User: The target is a DUF2267 domain-containing protein from Actinomycetota, possibly just one domain of it, and the binder is a 94-residue minibinder.

Target: MTTTIDPTILTTDELIPMLRAWAHGYYPAEAAVELIIRHQTWLHRTDFLLDLVDAVADGWGPEGVTMPIASIDWDRVEHFLAAAPASTSEKAILRFAASLAGALVEPCLREFTGGLDDRNGSLVLDALAHRFGWHERGRAHLVTGAFVSTAVGHG

Starting binder: MSEEELAKKLYKANEIMIDLIALLADSPKASALARKAYYEMKKAYKNKDPEKNLEIFEEYLEKIAEESSDEEVKEKIEEGRELAKEIKELLKKR

Predicted complex (target, then binder):
Amino acid sequence: MTTTIDPTILTTDELIPMLRAWAHGYYPAEAAVELIIRHQTWLHRTDFLLDLVDAVADGWGPEGVTMPIASIDWDRVEHFLAAAPASTSEKAILRFAASLAGALVEPCLREFTGGLDDRNGSLVLDALAHRFGWHERGRAHLVTGAFVSTAVGHG
Amino acid sequence: MSEEELAKKLYKANEIMIDLIALLADSPKASALARKAYYEMKKAYKNKDPEKNLEIFEEYLEKIAEESSDEEVKEKIEEGRELAKEIKELLKKR
Repeated sequence: MTTTIDPTILTTDELIPMLRAWAHGYYPAEAAVELIIRHQTWLHRTDFLLDLVDAVADGWGPEGVTMPIASIDWDRVEHFLAAAPASTSEKAILRFAASLAGALVEPCLREFTGGLDDRNGSLVLDALAHRFGWHERGRAHLVTGAFVSTAVGHG
Repeated sequence: MSEEELAKKLYKANEIMIDLIALLADSPKASALARKAYYEMKKAYKNKDPEKNLEIFEEYLEKIAEESSDEEVKEKIEEGRELAKEIKELLKKR
């Protein structure tokens, strides 16, 4: 038996560790949550919190520890976005996070990445690196290659 | 202590489902079943609903077993069945 919390009364700083606790142990889930956290947009929206976030004060967390826990319902993201007022890039980030967590989403990777600025692109790359476990191996990726132009430095 | 032991075993059941997702990477239908089970189990776990957690675990272990003949998957399923028996015994003691 757990005590439900209205997530809209939690500060973002309170909610973040609750989300991390729920995602702990599965890199795709962790990566999806970290993307949403670092994007700093959806966790500040009342409609997102009320529709997709479920929070309890005294749930079971990692290793059976009783603690505050919150979850995001990734399978409902597409339904939520059909009515949500948001920019194309905001919707793309949430769809990417849901897809990373394992939900069926549309559109495909090409279409969603075409609208991301450099900051959001970097967040997506970080999420993929987390998905691959690179955060624990200290691995980095340097983009080099044949298509580099000296005249283009801005997206 | 039996409450803590129950929570730990249910958390391990989630880890078994994570292992199954990885083992089933080349079987999209079976992998989707394991992913769905994982999130439904985590929801029940978060809410301290061990009976529902176990119900989901057992149901999906059998659904996955129907969809795969892989030996590593079979071994993991059997590990899951043994864990489910242990969880049932702990629930009877509550």

Where do they meet?

Expert: The binder's first two helices face a target surface that includes W22, Y26, the strand around W60, and A101. All structures and binding effects here are computed, not measured. Each design is compared with the parent sequence, the best so far.

User: Briefly, what do Y38F, Y45W and K48R together do to binding?

Expert: They greatly impair predicted binding. F38 still touches target Y26, but W45 trades a hydrogen bond to target G64 for one to W60, and R48 loses target T66. The disturbance around that strand may be responsible.

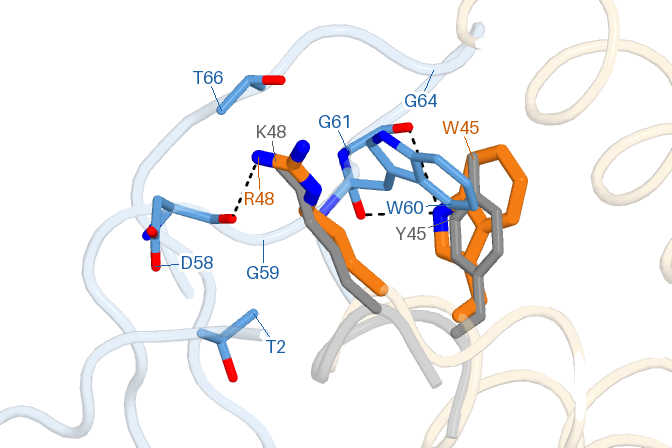
K48R and Y45W near target D58, W60 and T66, with old side chains gray, new ones orange and target residues blue. Throughout, dashed lines are the polar contacts of just the one model drawn; a bond that most other predictions lack is treated as absent in the text.

User: Do Y11L, Y45R and K46Y make the binder stick better?

Expert: No, predicted binding is far worse. L11 cannot make tyrosine's hydrogen bonds to target H24, R45 loses those to target G61 and G64, and Y46 gives up the salt bridge to target D54. Any of these losses could contribute.

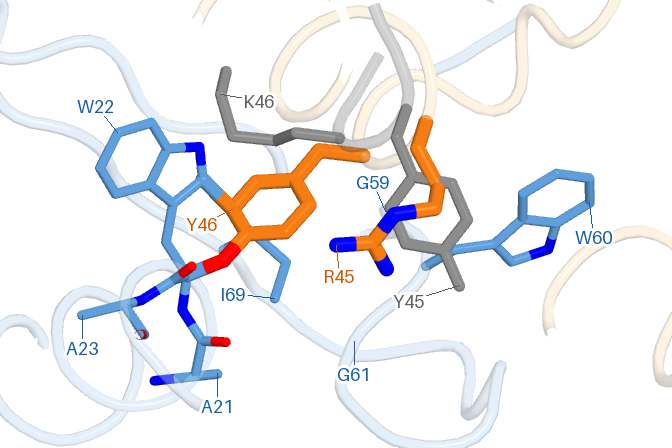
K46Y and Y45R near target W22, W60 and I69.

User: True or false: Y45F boosts affinity.

Expert: False; predicted affinity stays level. In binder helix 2, phenylalanine still lies against target W60 but drops the hydrogen bonds to G61 and G64, suggesting that the hydroxyl is dispensable.

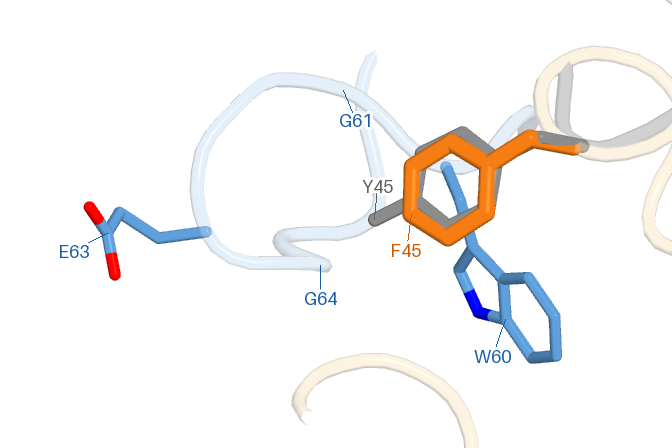
Y45F beside target W60, G61 and G64.

User: Would you expect Y45H to loosen the hold?

Expert: No, the modelled hold is about the same. Histidine keeps the contact with target W60 and the hydrogen bond to G61, so a smaller ring seems sufficient.

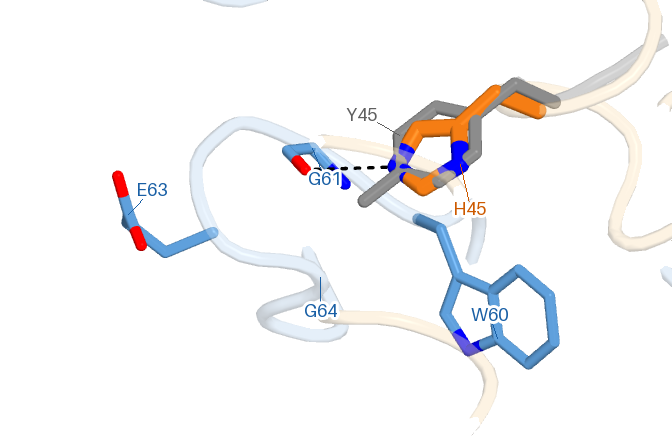
Y45H beside target W60, G61 and G64.

User: Y38W and binding?

Expert: Little predicted effect. The larger ring in helix 2 reaches target W22 and A29 as well as Y26. However, binder Y39 shifts from target A101 to hydrogen bonds with I72, D73 and W74, so gains and losses may cancel.

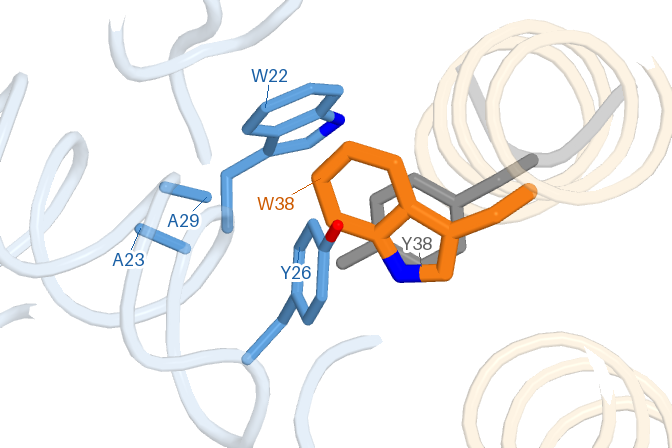
Y38W among target W22, Y26 and A29.

User: Does the binder stick better with I18L, Y45A and K48N?

Expert: No, it is predicted to bind worse. L18 still meets target Y26, but A45 has no ring to lay against target W60. In the binder's loop, the shorter N48 contacts W60 while losing target T2, D58, G59 and T66.

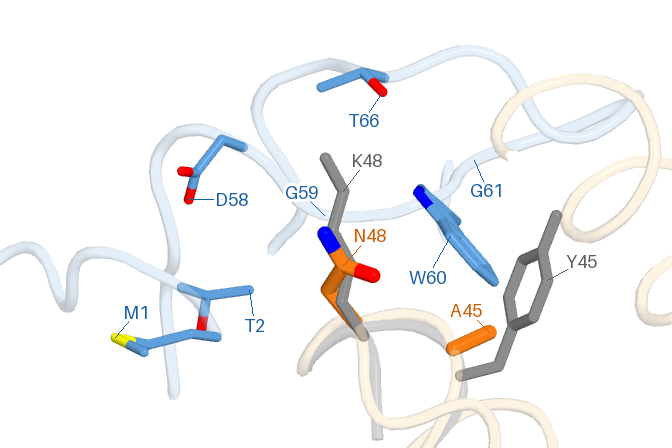
K48N and Y45A near target D58, W60 and T66.

User: True or false: E3T raises affinity.

Expert: False; computed affinity hardly moves. Glutamate at the start of helix 1 rests on target W60, whereas threonine only grazes it, so this contact looks peripheral.

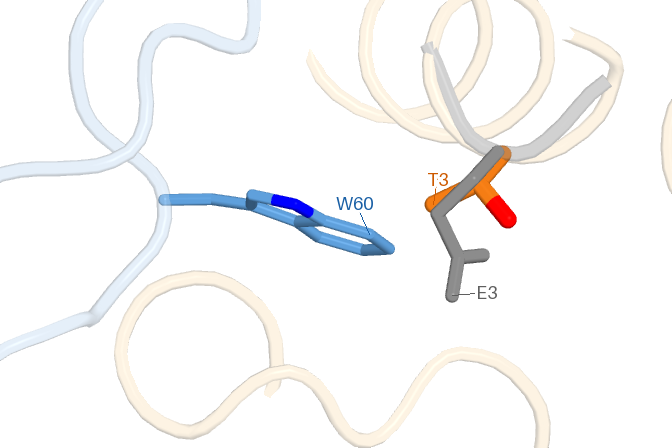
E3T beside target W60.

User: Would A7V, Y39Q and K46L loosen the hold?

Expert: Yes, the predicted hold is far weaker, and no reliable bound arrangement emerges. In the parent sequence, A7 fits against target W60 and G64, Y39 against W22, W74 and A101, and K46 pairs with D54. Crowding or lost contacts are plausible causes, but remain guesses.

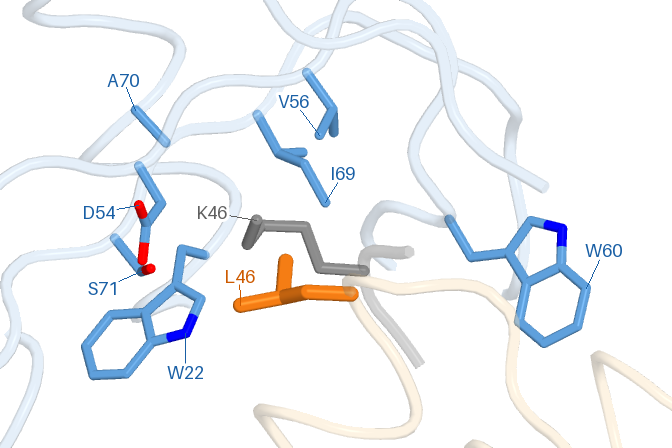
K46L with target D54, W60 and I69.

User: What about binding with L6I, I21V and Y45H?

Expert: Essentially no predicted change. In helix 1, I6 and V21 only brush target W60 and Y26, respectively, where the old residues sit closer. H45 again keeps a ring on W60. The looser contacts appear tolerable.

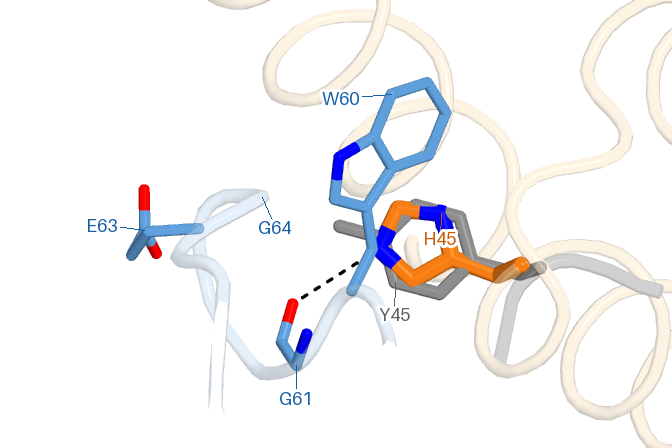
Y45H beside target W60, G61 and G64.

User: Does K8R help the binder stick?

Expert: No, predicted binding stays roughly where it is. Both positive side chains in helix 1 make only glancing contact with target E63, so the swap changes little.

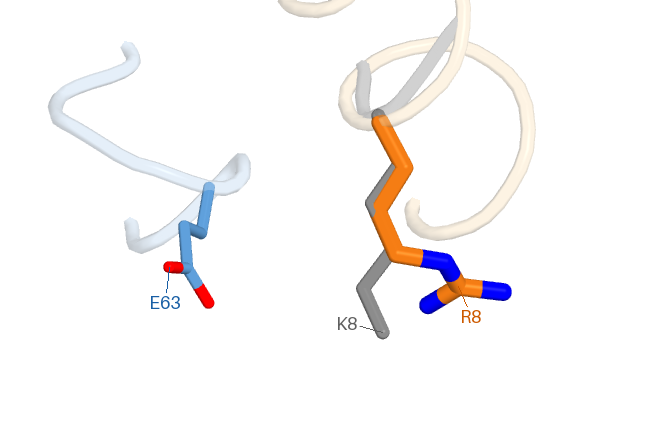
K8R near target E63.

User: True or false: I18L, Y45V and K48N boost affinity.

Expert: False; predicted affinity falls sharply, with no dependable placement of the binder. This differs from the earlier alanine design only at binder position 45. Branched valine may suit the helix or the space by target W60 even less, though no contacts are available to confirm that.

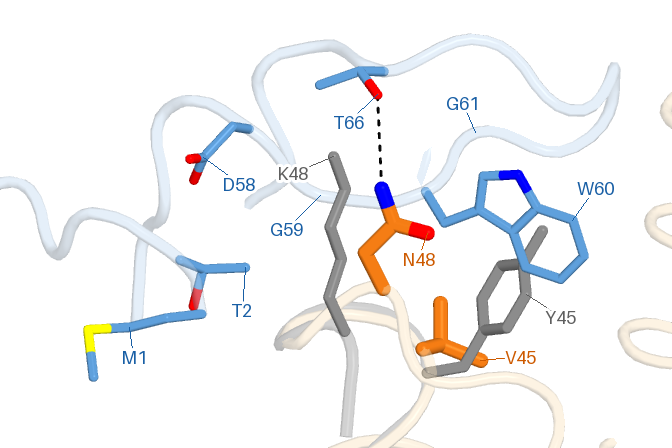
K48N and Y45V with target D58, W60 and T66.

User: Would you expect R35I to loosen the hold?

Expert: No, it tightens the predicted hold, and this design becomes the parent sequence. Arginine in helix 2 hydrogen-bonds to the backbone of target G102, while isoleucine lightly touches Y26, A101 and G102. A compact nonpolar group may suit that patch better than a long charged one, but the contacts alone do not explain the gain.

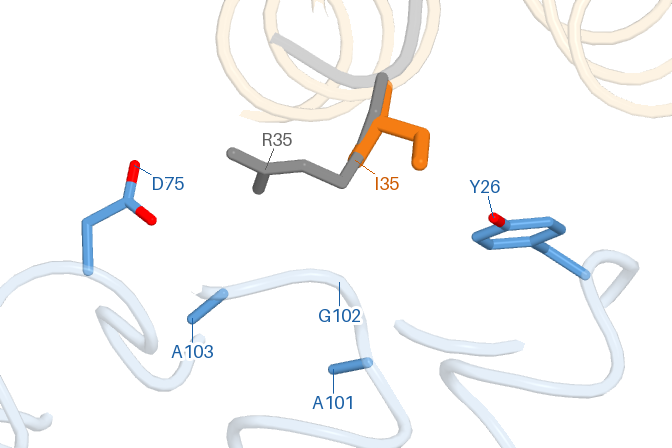
R35I near target Y26, A101 and G102.

User: Briefly, E3F, I35Y and K46L?

Expert: They severely impair predicted binding. F3 scarcely reaches target W60. Y35 hydrogen-bonds to target A101, while binder Y39 loses both A101 and W74, possibly through competition. L46 keeps only target I69, losing D54, V56, W60, A70 and S71.

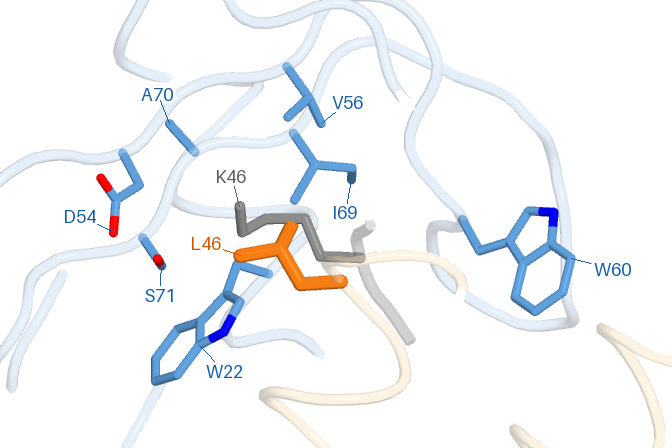
K46L with target D54, I69 and S71.

User: Does N47K make it stick better?

Expert: No, modelled binding is about the same. At the end of helix 2, lysine replaces faint contacts with a salt bridge to target D54. Such pairs often add little because water competes for both charges.

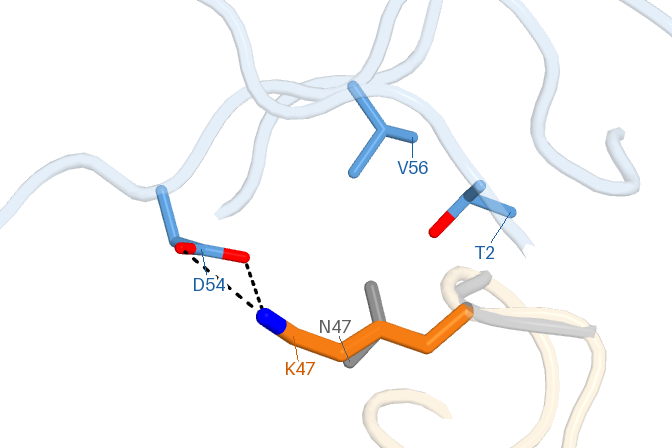
N47K near target T2, D54 and V56.

User: True or false: I18A, Y45F and K46M increase affinity.

Expert: False; predicted affinity holds steady. A18 still touches target Y26, and F45 stays on W60. M46 loses the salt bridge yet lies along target D54, V56, I69, A70 and S71, suggesting that a long, flexible chain can serve without the charge.

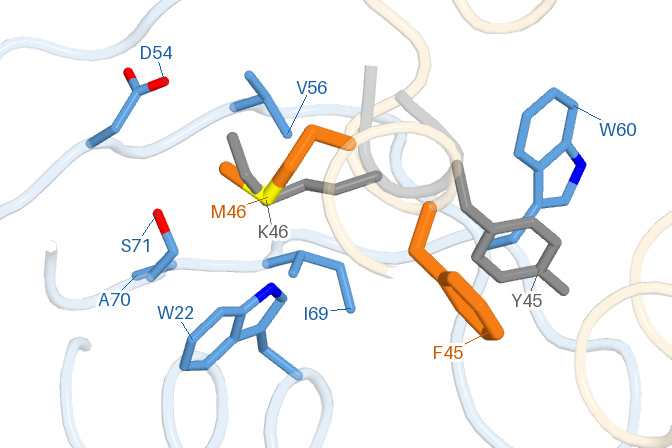
K46M and Y45F with target D54, W60 and I69.

User: Would K46M, D49N and N53T loosen the hold?

Expert: No, the predicted hold tightens, making this the new parent sequence. M46 exchanges the salt bridge for packing on target D54, keeping I69, A70, S71 and the backbone hydrogen bond to W60. Binder K43 now contacts D54 too. Positions 49, in the binder's loop, and 53, in helix 3, have no lasting target contact before or after, but could act indirectly. No single mutation can take the credit.

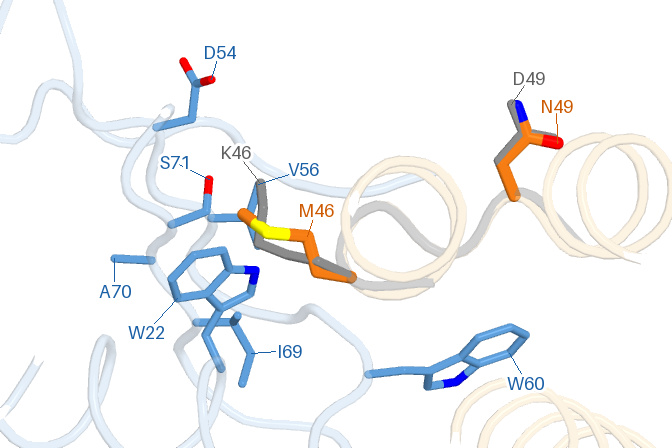
K46M and D49N with target D54, W60 and I69.

User: And N47K on this parent sequence?

Expert: No appreciable predicted effect. K47 forms a salt bridge with target D54, which asparagine does not, but binder K43 loses its own. One lysine seems simply to replace the other.

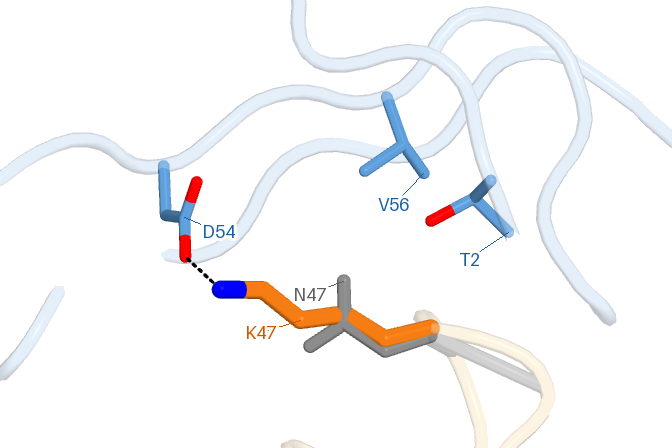
N47K near target T2, D54 and V56.

User: Which design is best overall, and what does this target want?

Expert: The best carries R35I, K46M, D49N and N53T, and is predicted to bind better than the start, with a confidently modelled interface.

Final binder: MSEEELAKKLYKANEIMIDLIALLADSPKASALAIKAYYEMKKAYMNKNPEKTLEIFEEYLEKIAEESSDEEVKEKIEEGRELAKEIKELLKKR

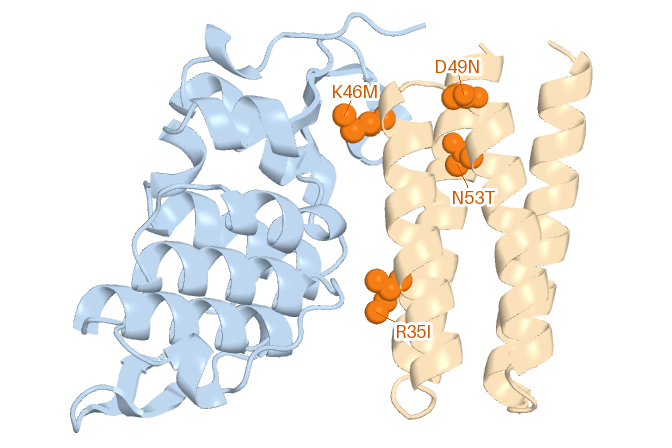
The final complex, with the target pale blue, the binder pale orange and side chains that differ from the start as orange spheres.

The predictions favor an aromatic ring at binder position 45 against target W60, whether tyrosine, phenylalanine or histidine. They favor long, unbranched methionine or lysine at binder position 46, along target D54 and I69 to S71, and isoleucine over arginine at position 35.

The best design also retains binder Y11 for hydrogen bonds to target H24, Y39 against target W22, W74 and A101, and K48 reaching target D58 and T66. These three change only alongside other mutations, so their individual importance is uncertain. Nonpolar or aromatic side chains at binder positions 18, 21 and 38 cover target Y26, with some latitude in size.

The predictions discourage valine at binder position 45 and, with less certainty because the mutations come in groups, alanine, arginine or tryptophan there, leucine or tyrosine at 46, and replacing K48. An extra lysine aimed at target D54 brings no predicted gain.